Target, an iron-sulfur cluster assembly accessory protein from Alphaproteobacteria (possibly one domain of it): MTHDFSLSSGAKKRISEILSEQNKDTAEKSGVRILVDSGGCNGFQYKFSVDTTNTAEDIIIEEDGAIVIIDKISLDLLKGSELQYEDELMGAHFKIKNPNAASSCGCGNSFSLADEE

Starting nanobody, numbered sequentially rather than by an antibody scheme: QVQLQESGGGLVQAGGSLRLSCATSTHISSLFPMAWFRQAPGKEREFVAVLGASDDRTDYANSVKNRFTISRDNAKNTVYLQMNSLKPEDTAVYYCAAQDILNVDGGRPTFTNWGQGTQVTVSS

Computed backbone of the complex, before any changes:
């Protein structure tokens, strides 16, 4: 089953590194949760956290040691998106390339949906 | 959530040295980019030095190159700023910062977690 959400090789590598460090202190598998929440300069924003819990409303994407958790509502807003990682010394961050976004602010961490004009 | 605490500031004569420490509450220094910034009275906060999360990449403001060195000791969850050949213009409050790529709100994250600052005063 495809979830129409992909992880770049850089994102997979970075997530697996983060989770490896987190799992040193626990036996439970953790994952990086991606949440699309209201707010930000364009009405929606992406939020990232480490989570060890999930529900039936979550979709789990596991590739090459990277585990990503996305609730179904957030995933609907992320269809066709790719999670990327920018490894810049002064601005390393996760980034979402979202084809559903009509605009994003200069930071890339918020977006608006394509408007019906 | 991630807390940063600076120490090691103080009064020092021009030409002297200080080492600042930034203790972190987690293994953050091994996971995220870490940096030092400073703010002199009446000036905007300015970049001093940055250290990459998983490698030895560093960068420095031109005003401190070859005098300041950023480093880390991940066993102690601590980042350091070694300041040599200090000048009166280095007088400022020095802040440790971390780029927490996992708890980013709104916009492109640069450095989202900051310590309280430690005063460095360099007398002539």
């Amino acid at each position: 089953m495809t979830h129409d959400f992909s992880l770049s090789s850089g994102a997979k590598k970075r997530i697996s590194e983060i989770l490896s460090e987190q799992n040193k202190d626990t036996a439970e598998k953790s994952g990086v949760r991606i949440l699309v929440d209201s707010g930000g300069c364009n009405g929606f924003q992406y939020k990232f956290s480490v989570d060890t819990t999930n529900t039936a409303e979550d979709i789990i994407i596991e590739e090459d040691g990277a585990i990503v958790i996305i609730d179904k509502i957030s995933l609907d807003l992320l269809k066709g998106s790719e999670l990327q990682y920018e490894d810049e010394l002064m601005g390393a961050h996760f980034k979402i390339k979202n084809p559903n976004a009509a605009s994003s602010c200069g930071c890339g961490n918020s977006f608006s949906l394509a408007d019906e004009e | 959530q991630v807390q940063l605490q600076e120490s090691g500031g103080g009064l020092v004569q021009a030409g002297g040295s200080l080492r600042l420490s930034c203790a972190t509450s987690t293994h953050i220094s091994s996971l995220f980019p870490m940096a030092w910034f400073r703010q002199a009275p009446g000036k905007e906060r300015e970049f001093v030095a940055v250290l990459g999360a998983s490698d030895d990449r560093t960068d420095y403001a031109n005003s401190v190159k070859n005098r300041f060195t950023i480093s880390r000791d991940n066993a102690k969850n601590t980042v350091y700023l070694q300041m040599n050949s200090l000048k009166p213009e280095d007088t400022a409050v020095y802040y440790c910062a971390a780029q927490d790529i996992l708890n980013v709100d709104g916009g492109r994250p640069t450095f989202t977690n900051w310590g309280q600052g430690t005063q460095v005063t360099v007398s002539s």

The site on the target spans a helix (R14 to D25), strands bearing F48 and F94, and loops including D87 to A92. All structures and binding changes here are computed, not measured. The starting nanobody cannot be placed reliably on the target. Each variant is compared with its parent, the best design so far.

Is Q99R, in CDR3, a predicted gain, loss or neutral change for binding?

Result: A large gain, and the new parent. The binder now has a defined pose, with R99 hydrogen-bonding to the backbone of target A92. Arginine's long reach and hydrogen-bond donors plausibly anchor it to this loop.

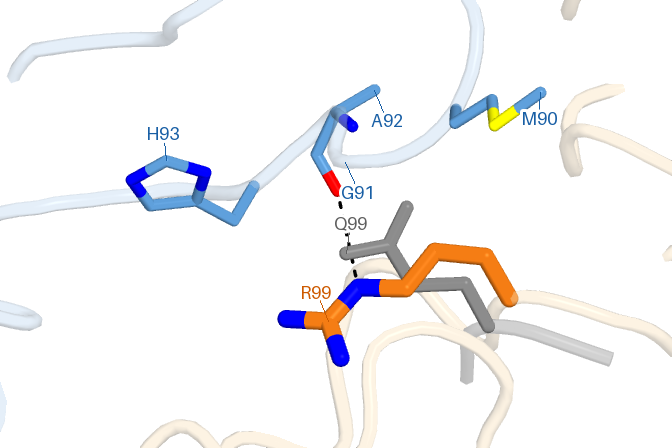
Q99R near target M90 to H93, with the old side chain gray, the new one orange and target residues blue. In every panel, a dashed line is a polar contact in that particular model; only those that persist from model to model count as bonds in the text.

Would S30V/R57G be a stronger or weaker candidate in the model?

Result: Much weaker, with no reliable pose. In the parent, CDR1's S30 only grazes target E21, whereas CDR2's R57 forms a salt bridge and backbone hydrogen bond with target D87 and rests against L89. Losing that arginine is the likelier cause.

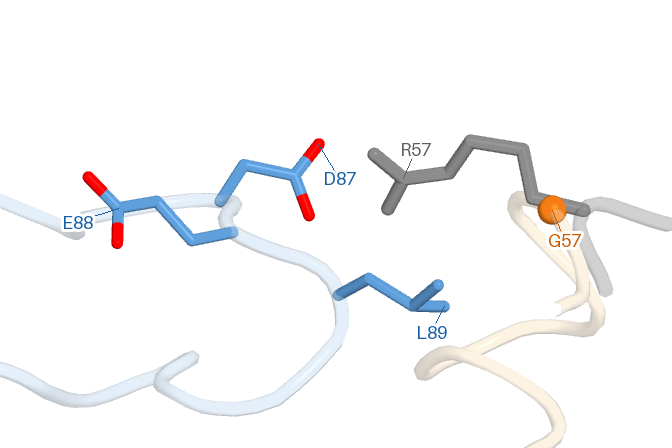
R57G beside target D87, E88 and L89.

What does S30N/D105Y do to predicted affinity?

Result: It lowers it. N30, like serine, hardly meets target E21. In CDR3, D105 only brushed target N109, while Y105 hydrogen-bonds to D37 and lies against Q45 and K47. However, binder H27 and I101 lose contacts with the target helix, which may outweigh these additions.

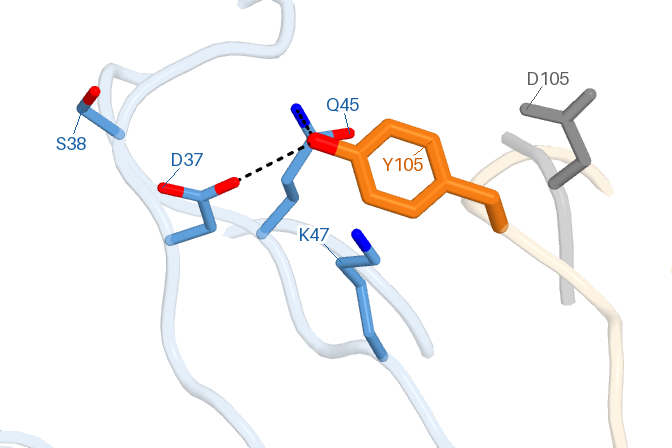
D105Y with target D37, Q45 and K47.

Would one expect V50I/G52S to bind less well than the parent?

Result: Yes, far weaker binding is predicted, and the pose becomes uncertain. In the parent's CDR2, V50 sits against target L89 and M90, with G52 just reaching L89. Both mutations add bulk where room may be scarce.

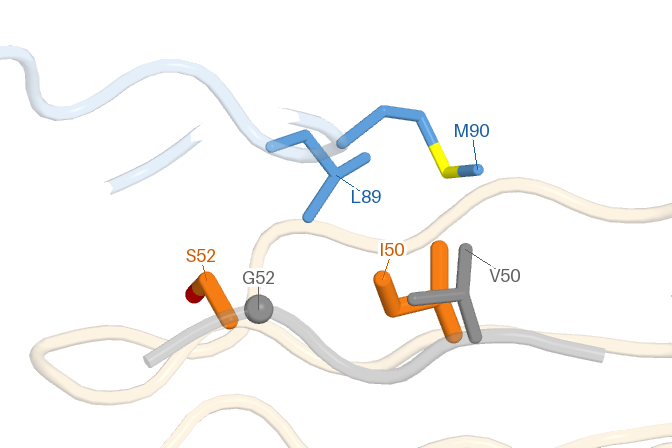
V50I/G52S beside target L89 and M90.

Does the model make S30D/L102S a gain, a loss or neutral?

Result: A large loss, without a dependable pose. CDR3's L102 lies among target I18, F48 and F94, a hydrophobic patch poorly suited to small, polar serine. D30 could also repel target E21.

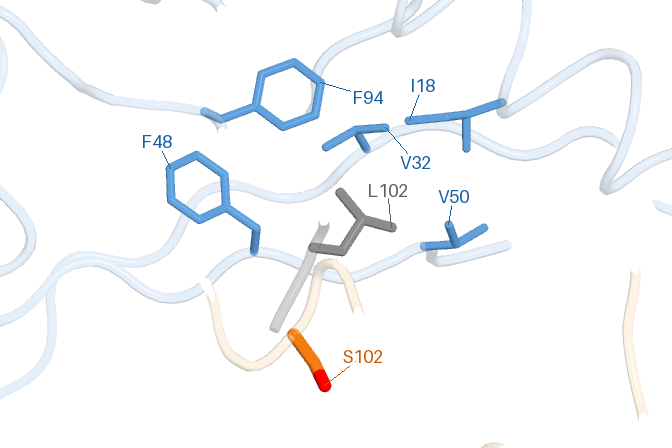
L102S, laid onto the parent's pose, with target I18, F48 and F94.

Is S30A/G52E predicted to be a stronger or weaker binder?

Result: Much weaker, with no settled placement. The parent's S30 and G52 only skim target E21 and L89, so lost contacts explain little. Glutamate may crowd the target loop or repel its D87.

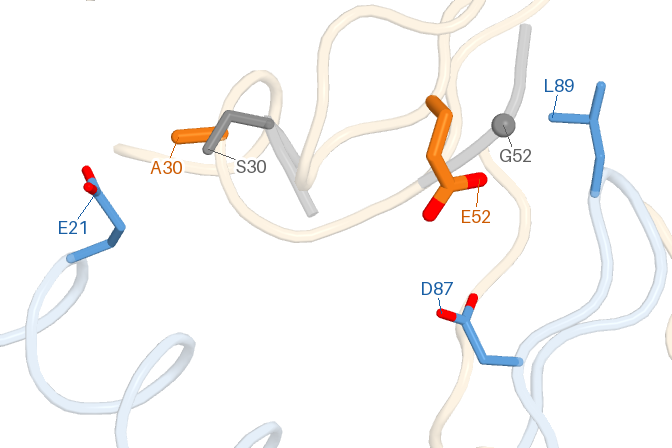
S30A/G52E with target E21, D87 and L89.

How does L31R/P33I, in CDR1, change computed affinity?

Result: It raises it, and this variant becomes the parent. L31 touched target E17, I18 and E21, whereas R31 keeps only I18. Position 33 moves from target A92 to M90, a good hydrophobic partner for isoleucine. Binder S29 and S30 gain hydrogen bonds to target E21, and R99 to the M90 backbone, though H27 and R57 lose backbone bonds. The loop seems to seat better, but neither mutation can be credited alone.

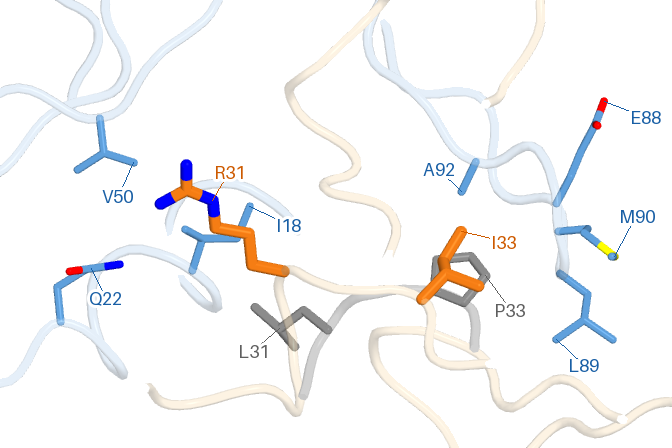
L31R/P33I with target I18, M90 and A92.

Is poorer binding expected from R57K/I101Y?

Result: Yes, much poorer, and the model finds no firm pose. Lysine keeps R57's charge but may not reproduce its pairing with target D87. CDR3's I101 nestles among target R14, I18, Y85, A92 and F94, where tyrosine may be too large.

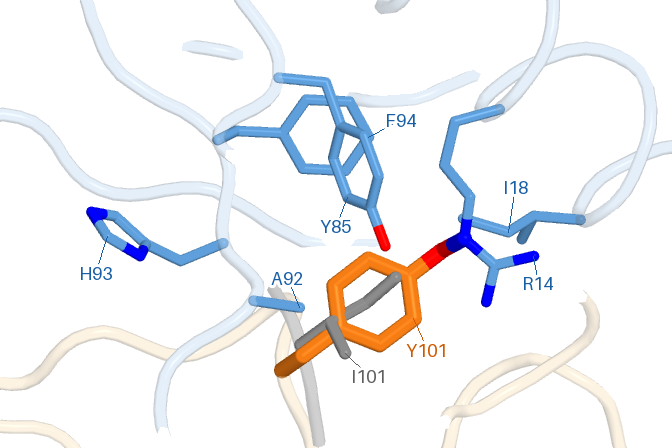
I101Y among target R14, I18, Y85, A92 and F94.

Label the prediction for I101E/L102Y: gain, loss or neutral?

Result: A large loss, again with no trustworthy pose. E101 brings a charge into I101's mostly nonpolar surroundings. Y102 brings bulk and a hydroxyl where leucine met target F48, S49 and F94. Either could be costly to bury.

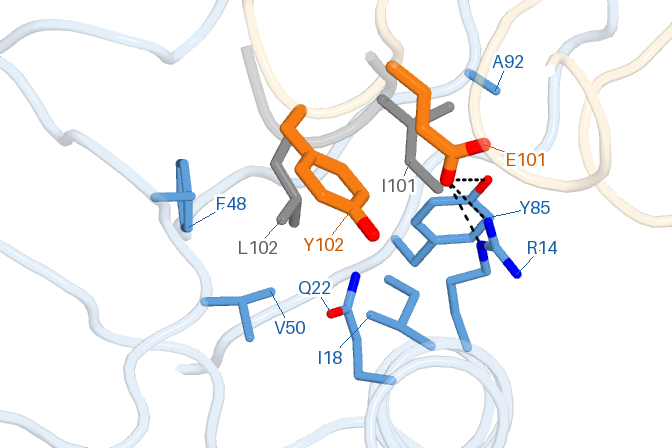
I101E/L102Y with target R14, I18, F48 and Y85.

Would R99V/G107P be a stronger or weaker candidate by prediction?

Result: Much weaker. R99 hydrogen-bonds to the backbone of target M90 and A92 and lies against G91, but V99 holds no lasting contact. Binder position 107 merely trades a faint touch on target C107 for faint ones on M90 and G91. Given the gain from Q99R alone, arginine's removal is the probable cause.

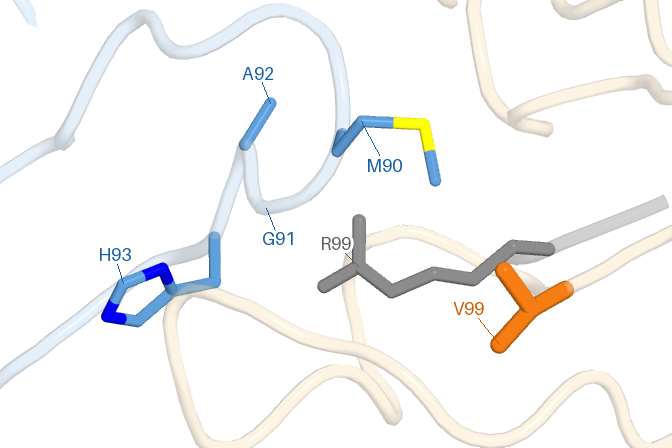
R99V beside target M90, G91 and A92.

What does L51Y/L102F do to modelled affinity?

Result: Nothing meaningful, so the parent stays. CDR2 position 51 remains at the fringe of target L89. F102 keeps leucine's contacts and adds target I18, V32 and V50, but binder I101 loses I18, and S54 its hydrogen bond to target R14. The patch apparently accepts a larger hydrophobe without rewarding it.

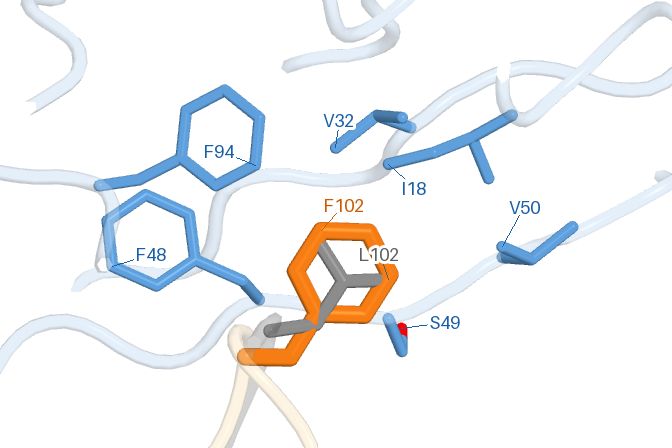
L102F among target I18, V32, F48, V50 and F94.

Would I33N/V104L be expected to bind less well than the parent?

Result: Yes, far weaker binding is predicted. Polar N33 only skims target L89 to A92, giving up isoleucine's hold on M90, and R99 loses its bond to that residue's backbone. In CDR3, L104 keeps a backbone hydrogen bond to target N109 but shifts its packing from F48 and N109 to H93 and F94. Either disturbance could be responsible.

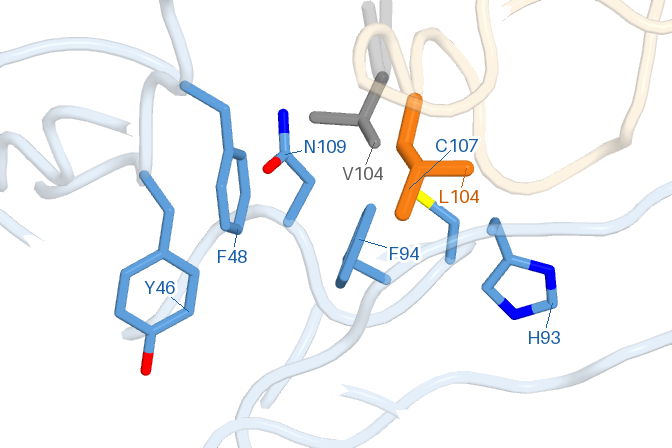
V104L with target F48, H93, F94 and N109.

Is A53V/I101V a computed gain, loss or neutral change?

Result: A gain, giving a new parent. In CDR2, V53 rests against target R14, which alanine hardly reached. V101 retains only target A92 from isoleucine's contacts, while binder H27 and S30 gain packing against target E21 and I18. A smaller residue at 101 may let the helix sit closer, though the two effects cannot be separated.

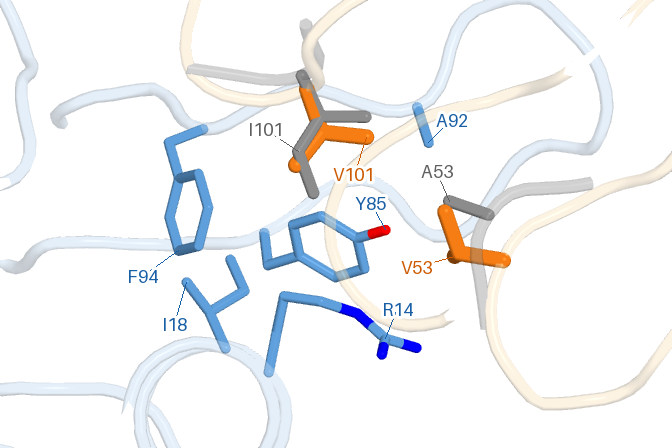
A53V/I101V with target R14, I18 and A92.

Does the model make V50L/G52D a stronger or weaker candidate?

Result: Weaker, and the pose shifts. L50 keeps target M90 but loses L89, while D52 only brushes Y85 and A92. Binder F37 gains M90, but H27 and S30 lose helix contacts. Extra bulk in CDR2 may push the binder out of position.

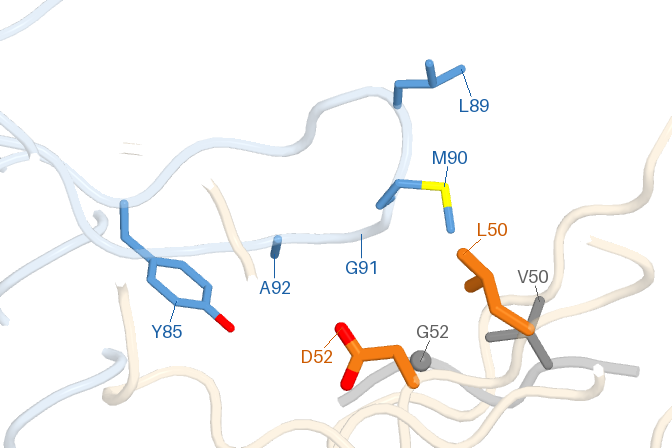
V50L/G52D with target Y85, L89, M90 and A92.

What happens to predicted affinity with S29V/L102V?

Result: It holds about steady, and the parent stays. V29 loses serine's side-chain hydrogen bond to target E21 but keeps the backbone one. V102 retains target F48, S49 and F94 and adds V50, while binder V104 loses packing against F48 and N109. A smaller hydrophobe seems adequate at 102.

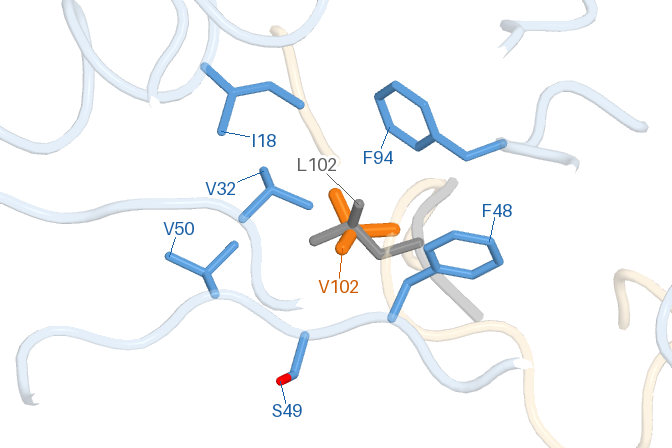
L102V with target F48, S49, V50 and F94.

Would one expect S29F to bind less well than the parent?

Result: No, comparable binding is expected, and the mutation is not kept. F29 preserves only the backbone hydrogen bond to target E21, while binder H27 and I28 rearrange their contacts with E21 and Q22. Serine's hydroxyl appears dispensable here.

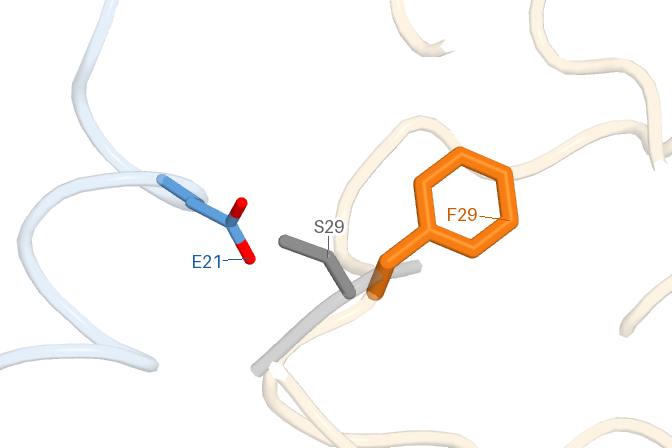
S29F beside target E21.

The best design overall carries L31R/P33I/A53V/Q99R/I101V. It has a confidently modelled interface and is predicted to bind far better than the start.

Final sequence: QVQLQESGGGLVQAGGSLRLSCATSTHISSRFIMAWFRQAPGKEREFVAVLGVSDDRTDYANSVKNRFTISRDNAKNTVYLQMNSLKPEDTAVYYCAARDVLNVDGGRPTFTNWGQGTQVTVSS

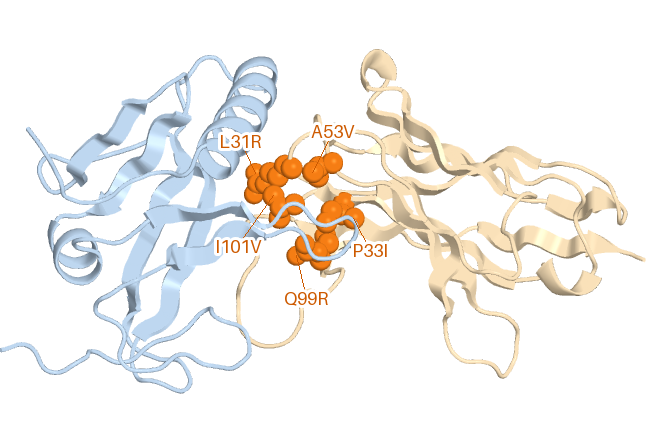
The final complex, with the target pale blue, the binder pale orange and side chains that differ from the start as orange spheres.

Above all, the predictions favor arginine at binder position 99, bonding to the backbone of the target's M90 to A92 loop. Other preferences rest mostly on paired mutations and are less certain. Binder I33, F47, V50 and F111 give target M90 hydrophobic partners, and R57 pairs with target D87. Position 102 suits leucine, valine or phenylalanine against target F48 and F94, with valines at 101 and 104 nearby. Along the target helix, binder R31 meets I18, V53 meets R14, and S30 and the backbone of position 29 hydrogen-bond to E21.

The predictions argue against replacing R99 or R57, enlarging V50 or G52, and putting polar side chains at 33 or 102, or large or charged ones at 101. Every variant that replaces S30 also fares worse, though always alongside another mutation. Extra contacts alone do not ensure better predicted binding, especially when others are lost along the helix.